Q: What is the starting design, and how does it sit on its target?

A: It is an 87-residue minibinder against an Hpt domain-containing protein from Vibrio. All structures and binding effects described here come from computation, not experiment.

Target: MHSELVSEEVLQQMLKDMGPEILPMLIDNYLEESNTRLAAIYQAMDEGDYKTLEFESHTLGSTALALGNIPLGQLARKIEGLCLQNQAQATIELKQELLDIAQPSLTAIQQRLTQGFTSL

Starting binder: MSKERKLLLELADIIERLIEERKKRINEKDKKRIEKIIDIVRNSDDEEVIKLADVAAKLLNAYLEKGEDRSAEIFRKAVKFFRKALQ

A model of the two together, with the target as the first chain:
């Protein structure tokens, strides 16, 4: 289950692209910012702040997909997509799914980070 | 800061400009400058400088190959952290 939350293939390609010096810093920054961004997303859903929701979901989606948190990133893209289609009110129907997947996704990549990146 | 590290900061500036302008090709002026920077840094006595030059080259190639708009944030962050590693 955790292996499906973080794509090792994406991380290995990112390691190849960025090297073992940069990738851990990217993941640390992503973990820190994503906790804040998720809080902003939940608040934006609750308050109907759909401009903020679109922006934060876009950024979460792009960074999560780039670092291999594929299910989380795909859900964020779905939320952003609803905002772009003038259907942002429907994103509240996805809030529970986001709550269920977000922290396990971040925990999984954090655990992967602690294992280290030594190849290449 | 050493001369080689200042050259690598200039390389970071070139990469960042490509990302900000969403360009997928390096113009001839920048290409020649990048090649000159790499040639100089390759001969450095500082092993960390040589390693960082390799990081910059990989980052540039990854951007040119895979720099989609939705992933631009990751490349901007990578350049930021590359600059920090030079300090």

The binder presents its third and fourth helices and the loop between them. Its Leu59, Ile74, Phe75, Ala78 and Phe81 cover a nonpolar target patch that includes Met14, Met18, Met25 and Leu26. Around the edge, binder Lys51, Lys66 and Lys77 form salt bridges with target Glu21, Asp17 and Glu33, respectively. Binder Arg70 pairs with target Glu80 but also lies against the like-charged target Arg77.

Q: How does the first candidate, I38L+A85L, fare?

A: It is predicted to strengthen binding and becomes the current lead. Binder position 38, in helix 2, has no lasting target contact with either residue. In helix 4, Leu85 reaches target Ile22 and Met25, which alanine did not, although binder Lys51 loses its salt bridge. Extra nonpolar contact is the likelier cause, but neither swap appears alone.

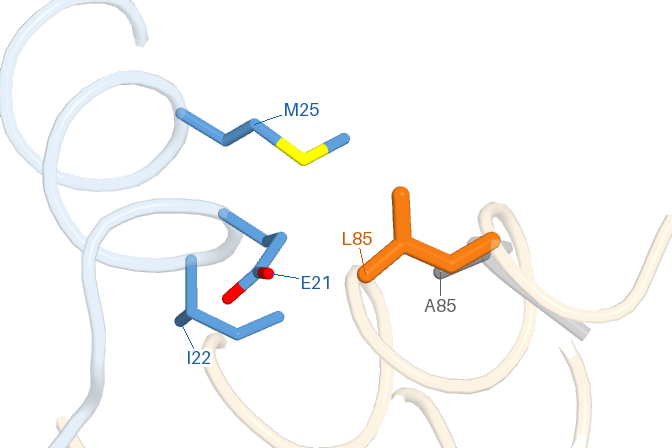
A85L beside target Glu21, Ile22 and Met25, with the old side chain gray, the new one orange and target residues blue. Only one of the repeated predictions is pictured each time, with dashes for its possible hydrogen bonds; the text counts only contacts that most of the models share.

Q: What about F75L+F81P?

A: The pair is predicted to weaken binding greatly, and no reliable pose emerges. In the lead's fourth helix, Phe75 rests on target Met18, and Phe81 on target Met25, Leu26 and Asn29. Both rings disappear, and proline tends to disrupt helices, so either swap could be responsible.

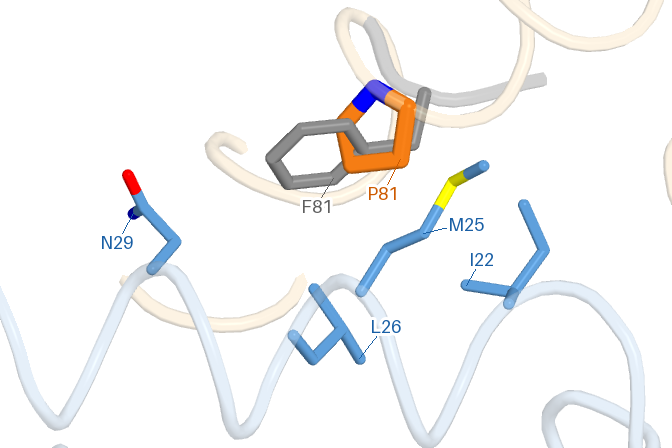
F81P with target Ile22, Met25, Leu26 and Asn29.

Q: And A62H+K77Y?

A: This is predicted to be strongly deleterious, again without a trustworthy pose. Binder Ala62, in helix 3, sits against target Asp17, where histidine may not fit. Binder Lys77 hydrogen-bonds to target Asn29 and pairs with target Glu33, and tyrosine cannot supply that positive charge.

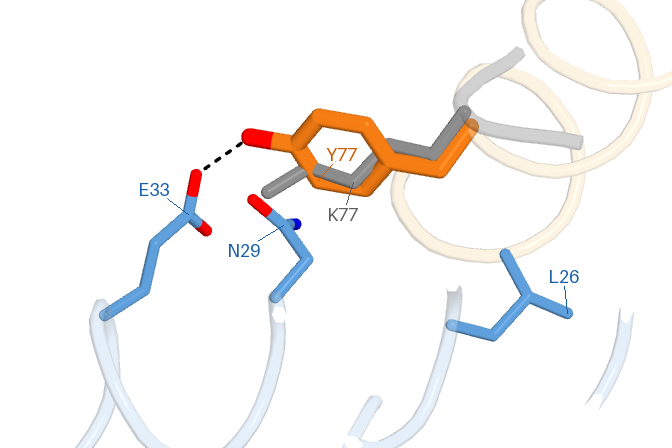
K77Y with target Leu26, Asn29 and Glu33.

Q: What does R70Y do?

A: It is predicted to be beneficial, and this candidate takes the lead. The binder's loop arginine lay against target Arg77, an awkward meeting of positive charges. Tyrosine instead settles on target Met14, Asp17 and Met18, hydrogen-bonding to the aspartate. Relieving the repulsion and covering the methionines with a ring plausibly explain the gain. Elsewhere, binder Val55 meets target Glu21, while binder Leu59 and Ala78 lose contacts.

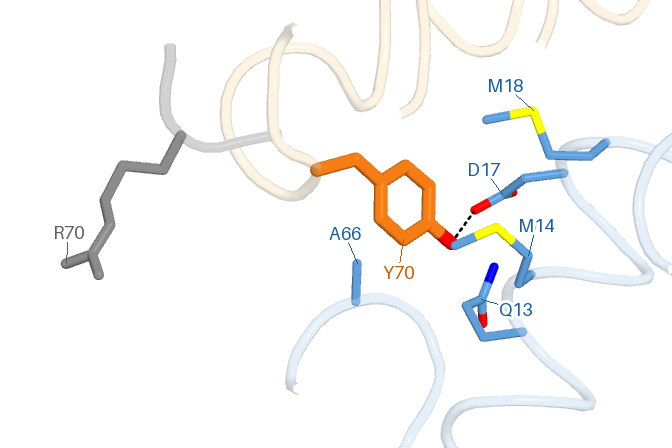
R70Y with target Gln13, Met14, Asp17, Met18 and Ala66, the old binder superposed on the new pose.

Q: Does K51R change anything?

A: It is predicted to be neutral, so the lead stays. Lys51, in the binder's third helix, pairs with target Glu21 again in the current lead, and arginine does the same. Either positive side chain seems to serve.

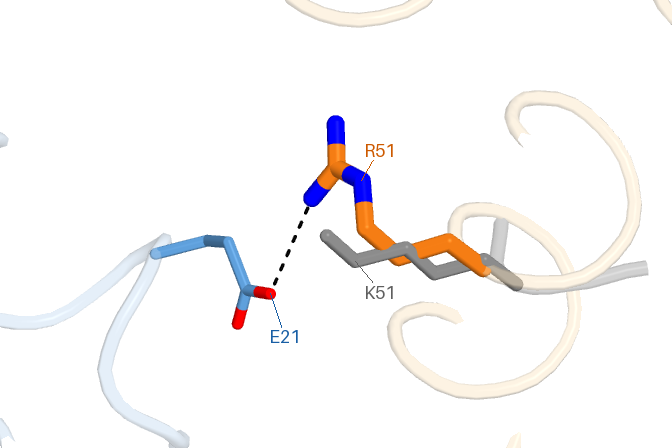
K51R with target Glu21.

Q: What happens with V55F?

A: The swap is predicted to weaken binding sharply. Phenylalanine touches target Glu21 and Ile22, just as valine does from helix 3, but the interface shifts. Binder Lys58 and Ala62 leave target Asp17, and binder Phe81 leaves target Leu26. Despite new contacts for binder Lys58 and Ile74, the ring appears too bulky here.

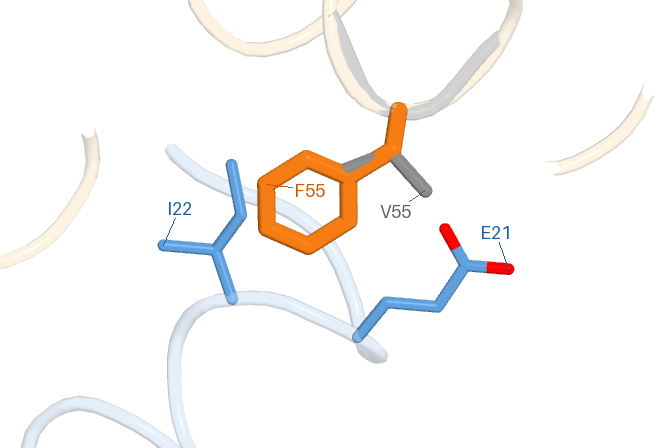
V55F with target Glu21 and Ile22, the old binder overlaid on the new pose.

Q: How about K66Y+F81L?

A: Together they are predicted to be highly deleterious. Binder Tyr66 still meets target Asp17, and binder Leu81 keeps phenylalanine's partners, so the contacts explain little. Binder Lys58 does leave target Asp17, and binder Lys77 nears the like-charged target Arg37. Losing a charge at 66 or a broad ring at 81 may also matter.

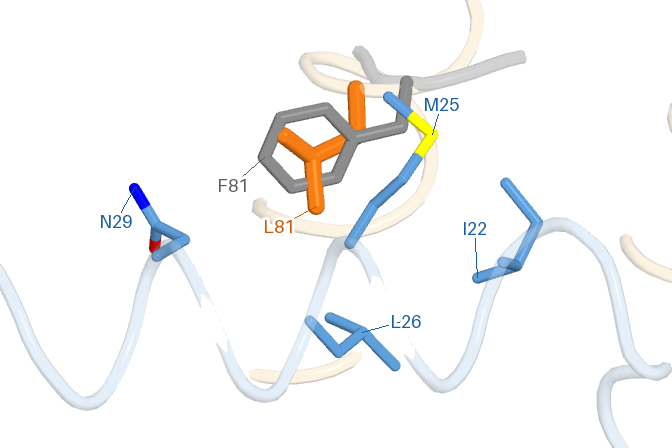
F81L with target Ile22, Met25, Leu26 and Asn29.

Q: And S71L+F81Y?

A: This candidate is predicted to weaken binding. In the binder's loop, Ser71 only grazes target Ser62, whereas leucine rests on target Ala66. Binder Tyr81 keeps the ring's contacts and adds a hydrogen bond to target Asn29. However, binder Tyr70 loses target Met14 and Asp17, hydrogen bond included. That loss may outweigh the gains, though which swap causes it is unclear.

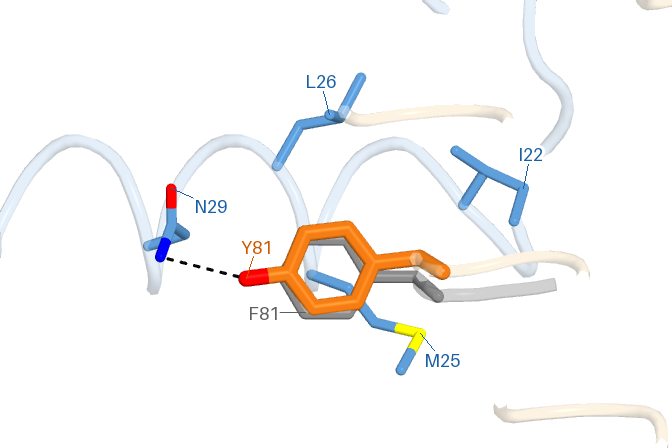
F81Y with target Ile22, Met25, Leu26 and Asn29.

Q: What is the prediction for K58Y?

A: It is predicted to be severely deleterious. Binder Lys58, in helix 3, lies along target Asp17, while tyrosine merely skims target Lys16, Asp17, Met18 and Gly19. A flexible, positive side chain probably suits this acidic spot better than a rigid ring.

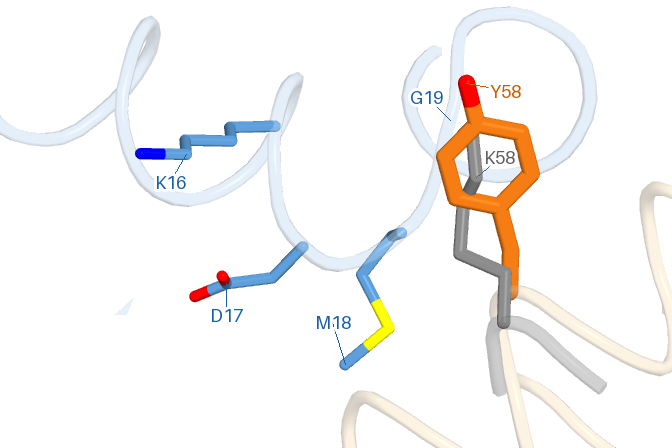
K58Y with target Lys16, Asp17, Met18 and Gly19.

Q: Where does K66A+F82N land?

A: Behind the lead, as it is predicted to weaken binding. Alanine gives up binder Lys66's contact with target Asp17, and binder position 82 hardly reaches target Ile22 with either residue. Binder Ala78 and Leu85 gain contacts, but binder Lys58 loses target Asp17 and binder Tyr70 loses target Met18. Thinner coverage of those two target residues may be the cost.

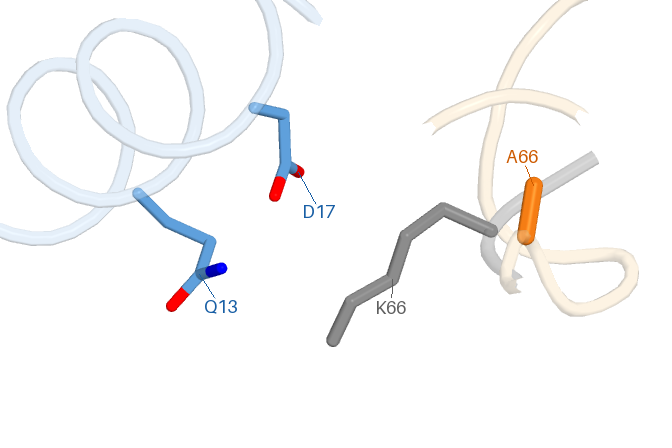
K66A with target Gln13 and Asp17.

Q: What comes of R25K+S71P?

A: The pair is predicted to strengthen binding and becomes the current lead. Binder position 25, in a loop, makes no stable target contact before or after. Binder Pro71 nestles against target Ser62 and Ala66, where serine had only a faint contact, although binder Ile74 eases off that alanine. Proline may both fill the space and stiffen the loop carrying Tyr70, but its contribution is not isolated.

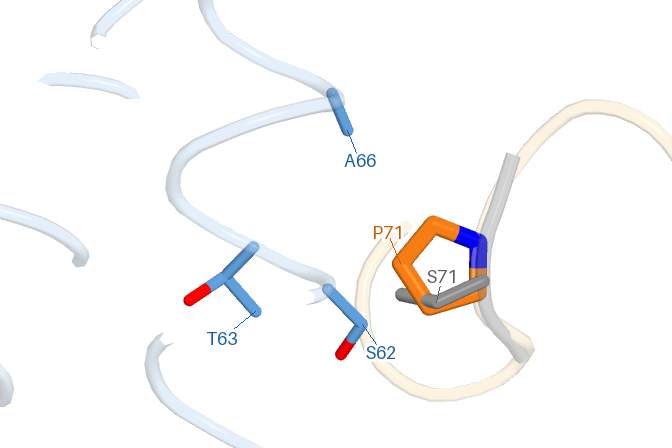
S71P with target Ser62, Thr63 and Ala66.

Q: What about L59Y?

A: It is predicted to weaken binding substantially. Binder Leu59, in helix 3, now just brushes target Met18, and tyrosine makes fuller contact. Yet binder Val55 loses target Ile22, and binder Lys58 loses target Asp17 and Met18. The larger side chain seems to push its neighbors off the target.

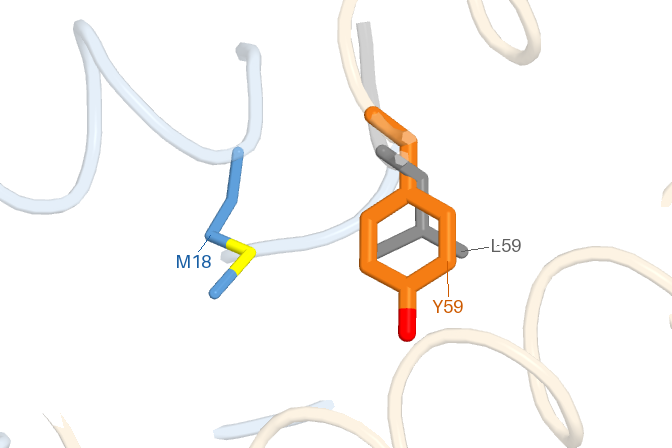
L59Y with target Met18.

Q: And L59I+K84E?

A: This one is predicted to be neutral and is not kept. Binder Ile59 trades leucine's light touch on target Met18 for contact with target Ile22, at the same size and nonpolar character. Binder position 84 is at the fringe of target Met25 with either charge, which may be why the reversal is tolerated.

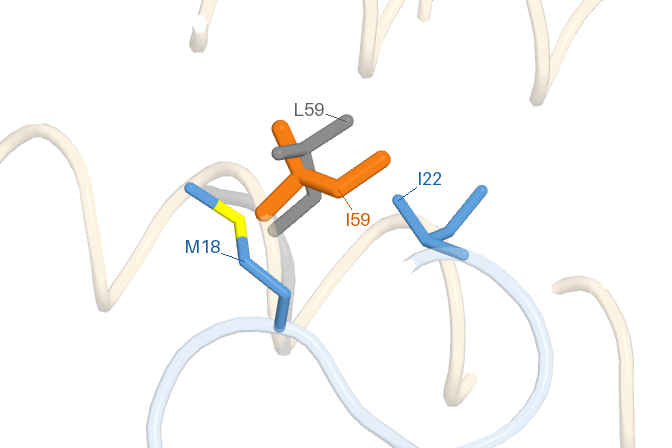
L59I with target Met18 and Ile22.

Q: How does L59Q+Y70F compare?

A: It is predicted to be deleterious. The polar binder Gln59 makes only glancing contacts with target Asp17, Met18 and Ile22. Binder Phe70 keeps target Met14 and reaches target Ala66, but loses target Met18 and Asp17, having no hydroxyl for the hydrogen bond. Binder Lys58 loses those two as well. This suggests the hydroxyl matters, though glutamine may share the blame.

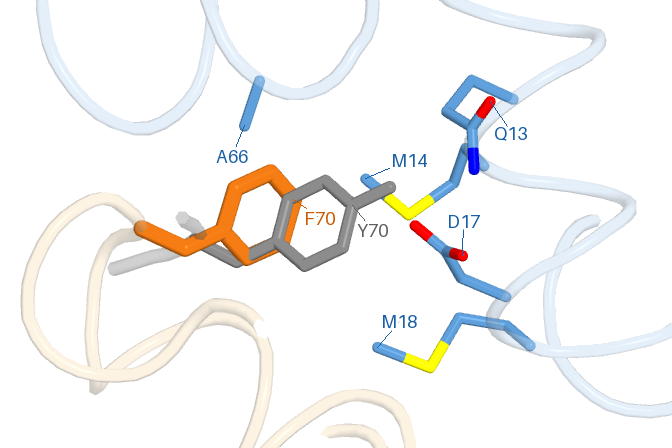
Y70F with target Gln13, Met14, Asp17, Met18 and Ala66.

Q: What does I74G do?

A: It is predicted to weaken binding drastically, leaving no dependable pose. Binder Ile74, early in helix 4, lightly touches target Met14, Met18, Leu26, Ala66 and Leu67. Glycine probably leaves a cavity among them and may loosen the helix. Even light contacts can belong to an important residue.

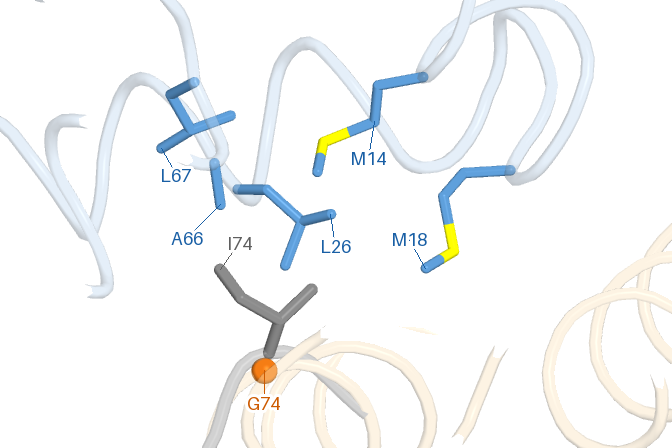
I74G with target Met14, Met18, Leu26, Ala66 and Leu67, the variant placed on the earlier design's pose.

Q: And Y70K+I74V?

A: These swaps are predicted to be strongly deleterious, and the pose is too uncertain to read. Lysine removes binder Tyr70's ring and hydroxyl from target Met14, Asp17 and Met18, while valine shortens binder Ile74 in the adjoining nonpolar hollow. Either loss could be enough.

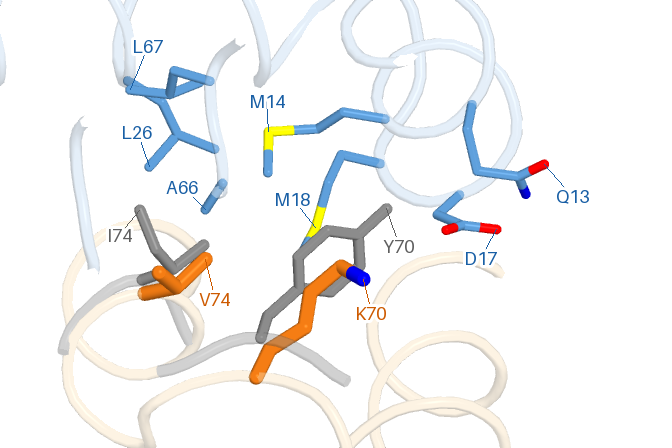
Y70K+I74V with target Gln13, Met14, Asp17, Met18, Leu26, Ala66 and Leu67, the variant placed on the earlier design's pose.

Q: What about I74L+K84M?

A: The combination is predicted to leave binding about the same, so the lead holds. Binder Leu74 replaces isoleucine's diffuse contacts with closer ones to target Met14 and Leu26, and binder Met84 gives up lysine's marginal touch on target Met25. Position 74 seems to need nonpolar bulk more than one exact shape.

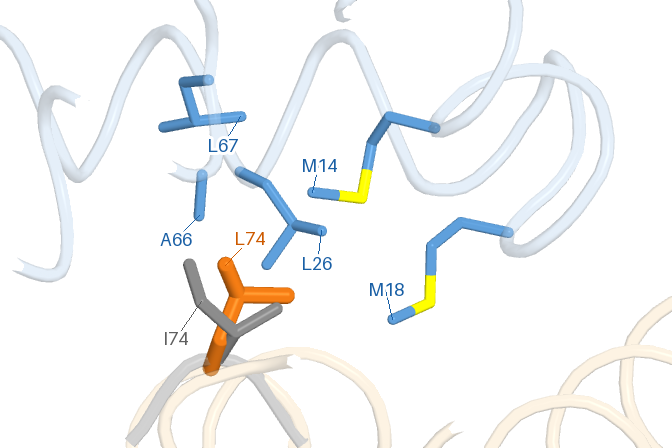
I74L with target Met14, Met18, Leu26, Ala66 and Leu67.

Q: How does F82L fare?

A: It is predicted to be neutral and is not carried forward. Both side chains scarcely reach target Ile22 from the binder's fourth helix, so the ring apparently adds little there.

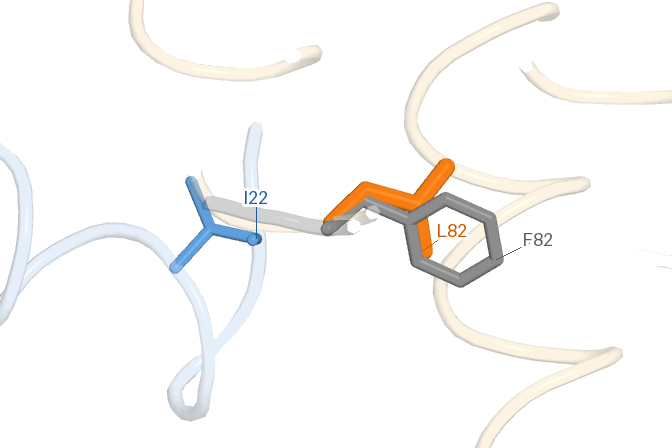
F82L with target Ile22.

Q: Which design is best overall?

A: The one carrying R25K+I38L+R70Y+S71P+A85L. It is predicted to bind far better than the start, and its interface is modelled with confidence.

Final binder: MSKERKLLLELADIIERLIEERKKKINEKDKKRIEKILDIVRNSDDEEVIKLADVAAKLLNAYLEKGEDYPAEIFRKAVKFFRKLLQ

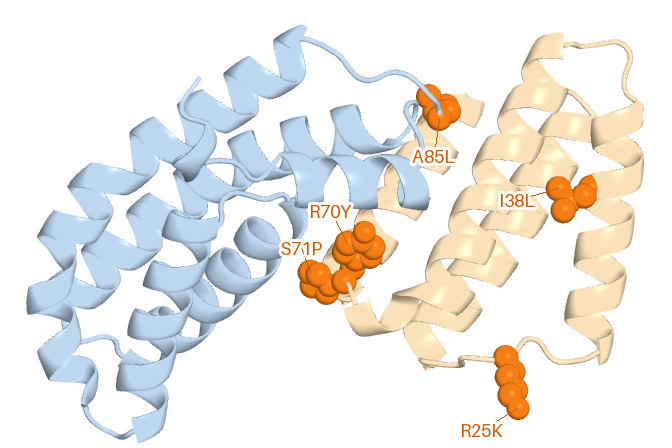
The final complex, with the target pale blue, the binder pale orange and side chains that differ from the start as orange spheres.

Q: What does this target want from a binder?

A: The predictions favor close nonpolar coverage of its methionine-rich patch, with polar partners at the rim. The clearest gain is binder Tyr70, with its ring on target Met14 and Met18 and its hydroxyl at target Asp17. Beside it, they favor Pro71 against target Ser62 and Ala66, and isoleucine or leucine at 74. Binder Phe75 covers target Met18, while binder Phe81 and Leu85 cover the area around target Met25, though the evidence for 71, 75, 81 and 85 comes only from paired swaps.

In the binder's third helix, they favor compact nonpolar residues: Val55, leucine or isoleucine at 59, and probably Ala62. Positive side chains suit the acidic rim, with binder Lys58 near target Asp17, lysine or arginine at 51 near target Glu21, and probably Lys66 and Lys77 near target Asp17 and Glu33. Binder positions 82 and 84 look more forgiving.

The predictions argue against aromatic rings at binder positions 55, 58 and 59, shrinking 74, a positive residue at 70, and any added contact that pulls Tyr70 or Lys58 away from target Asp17 and Met18.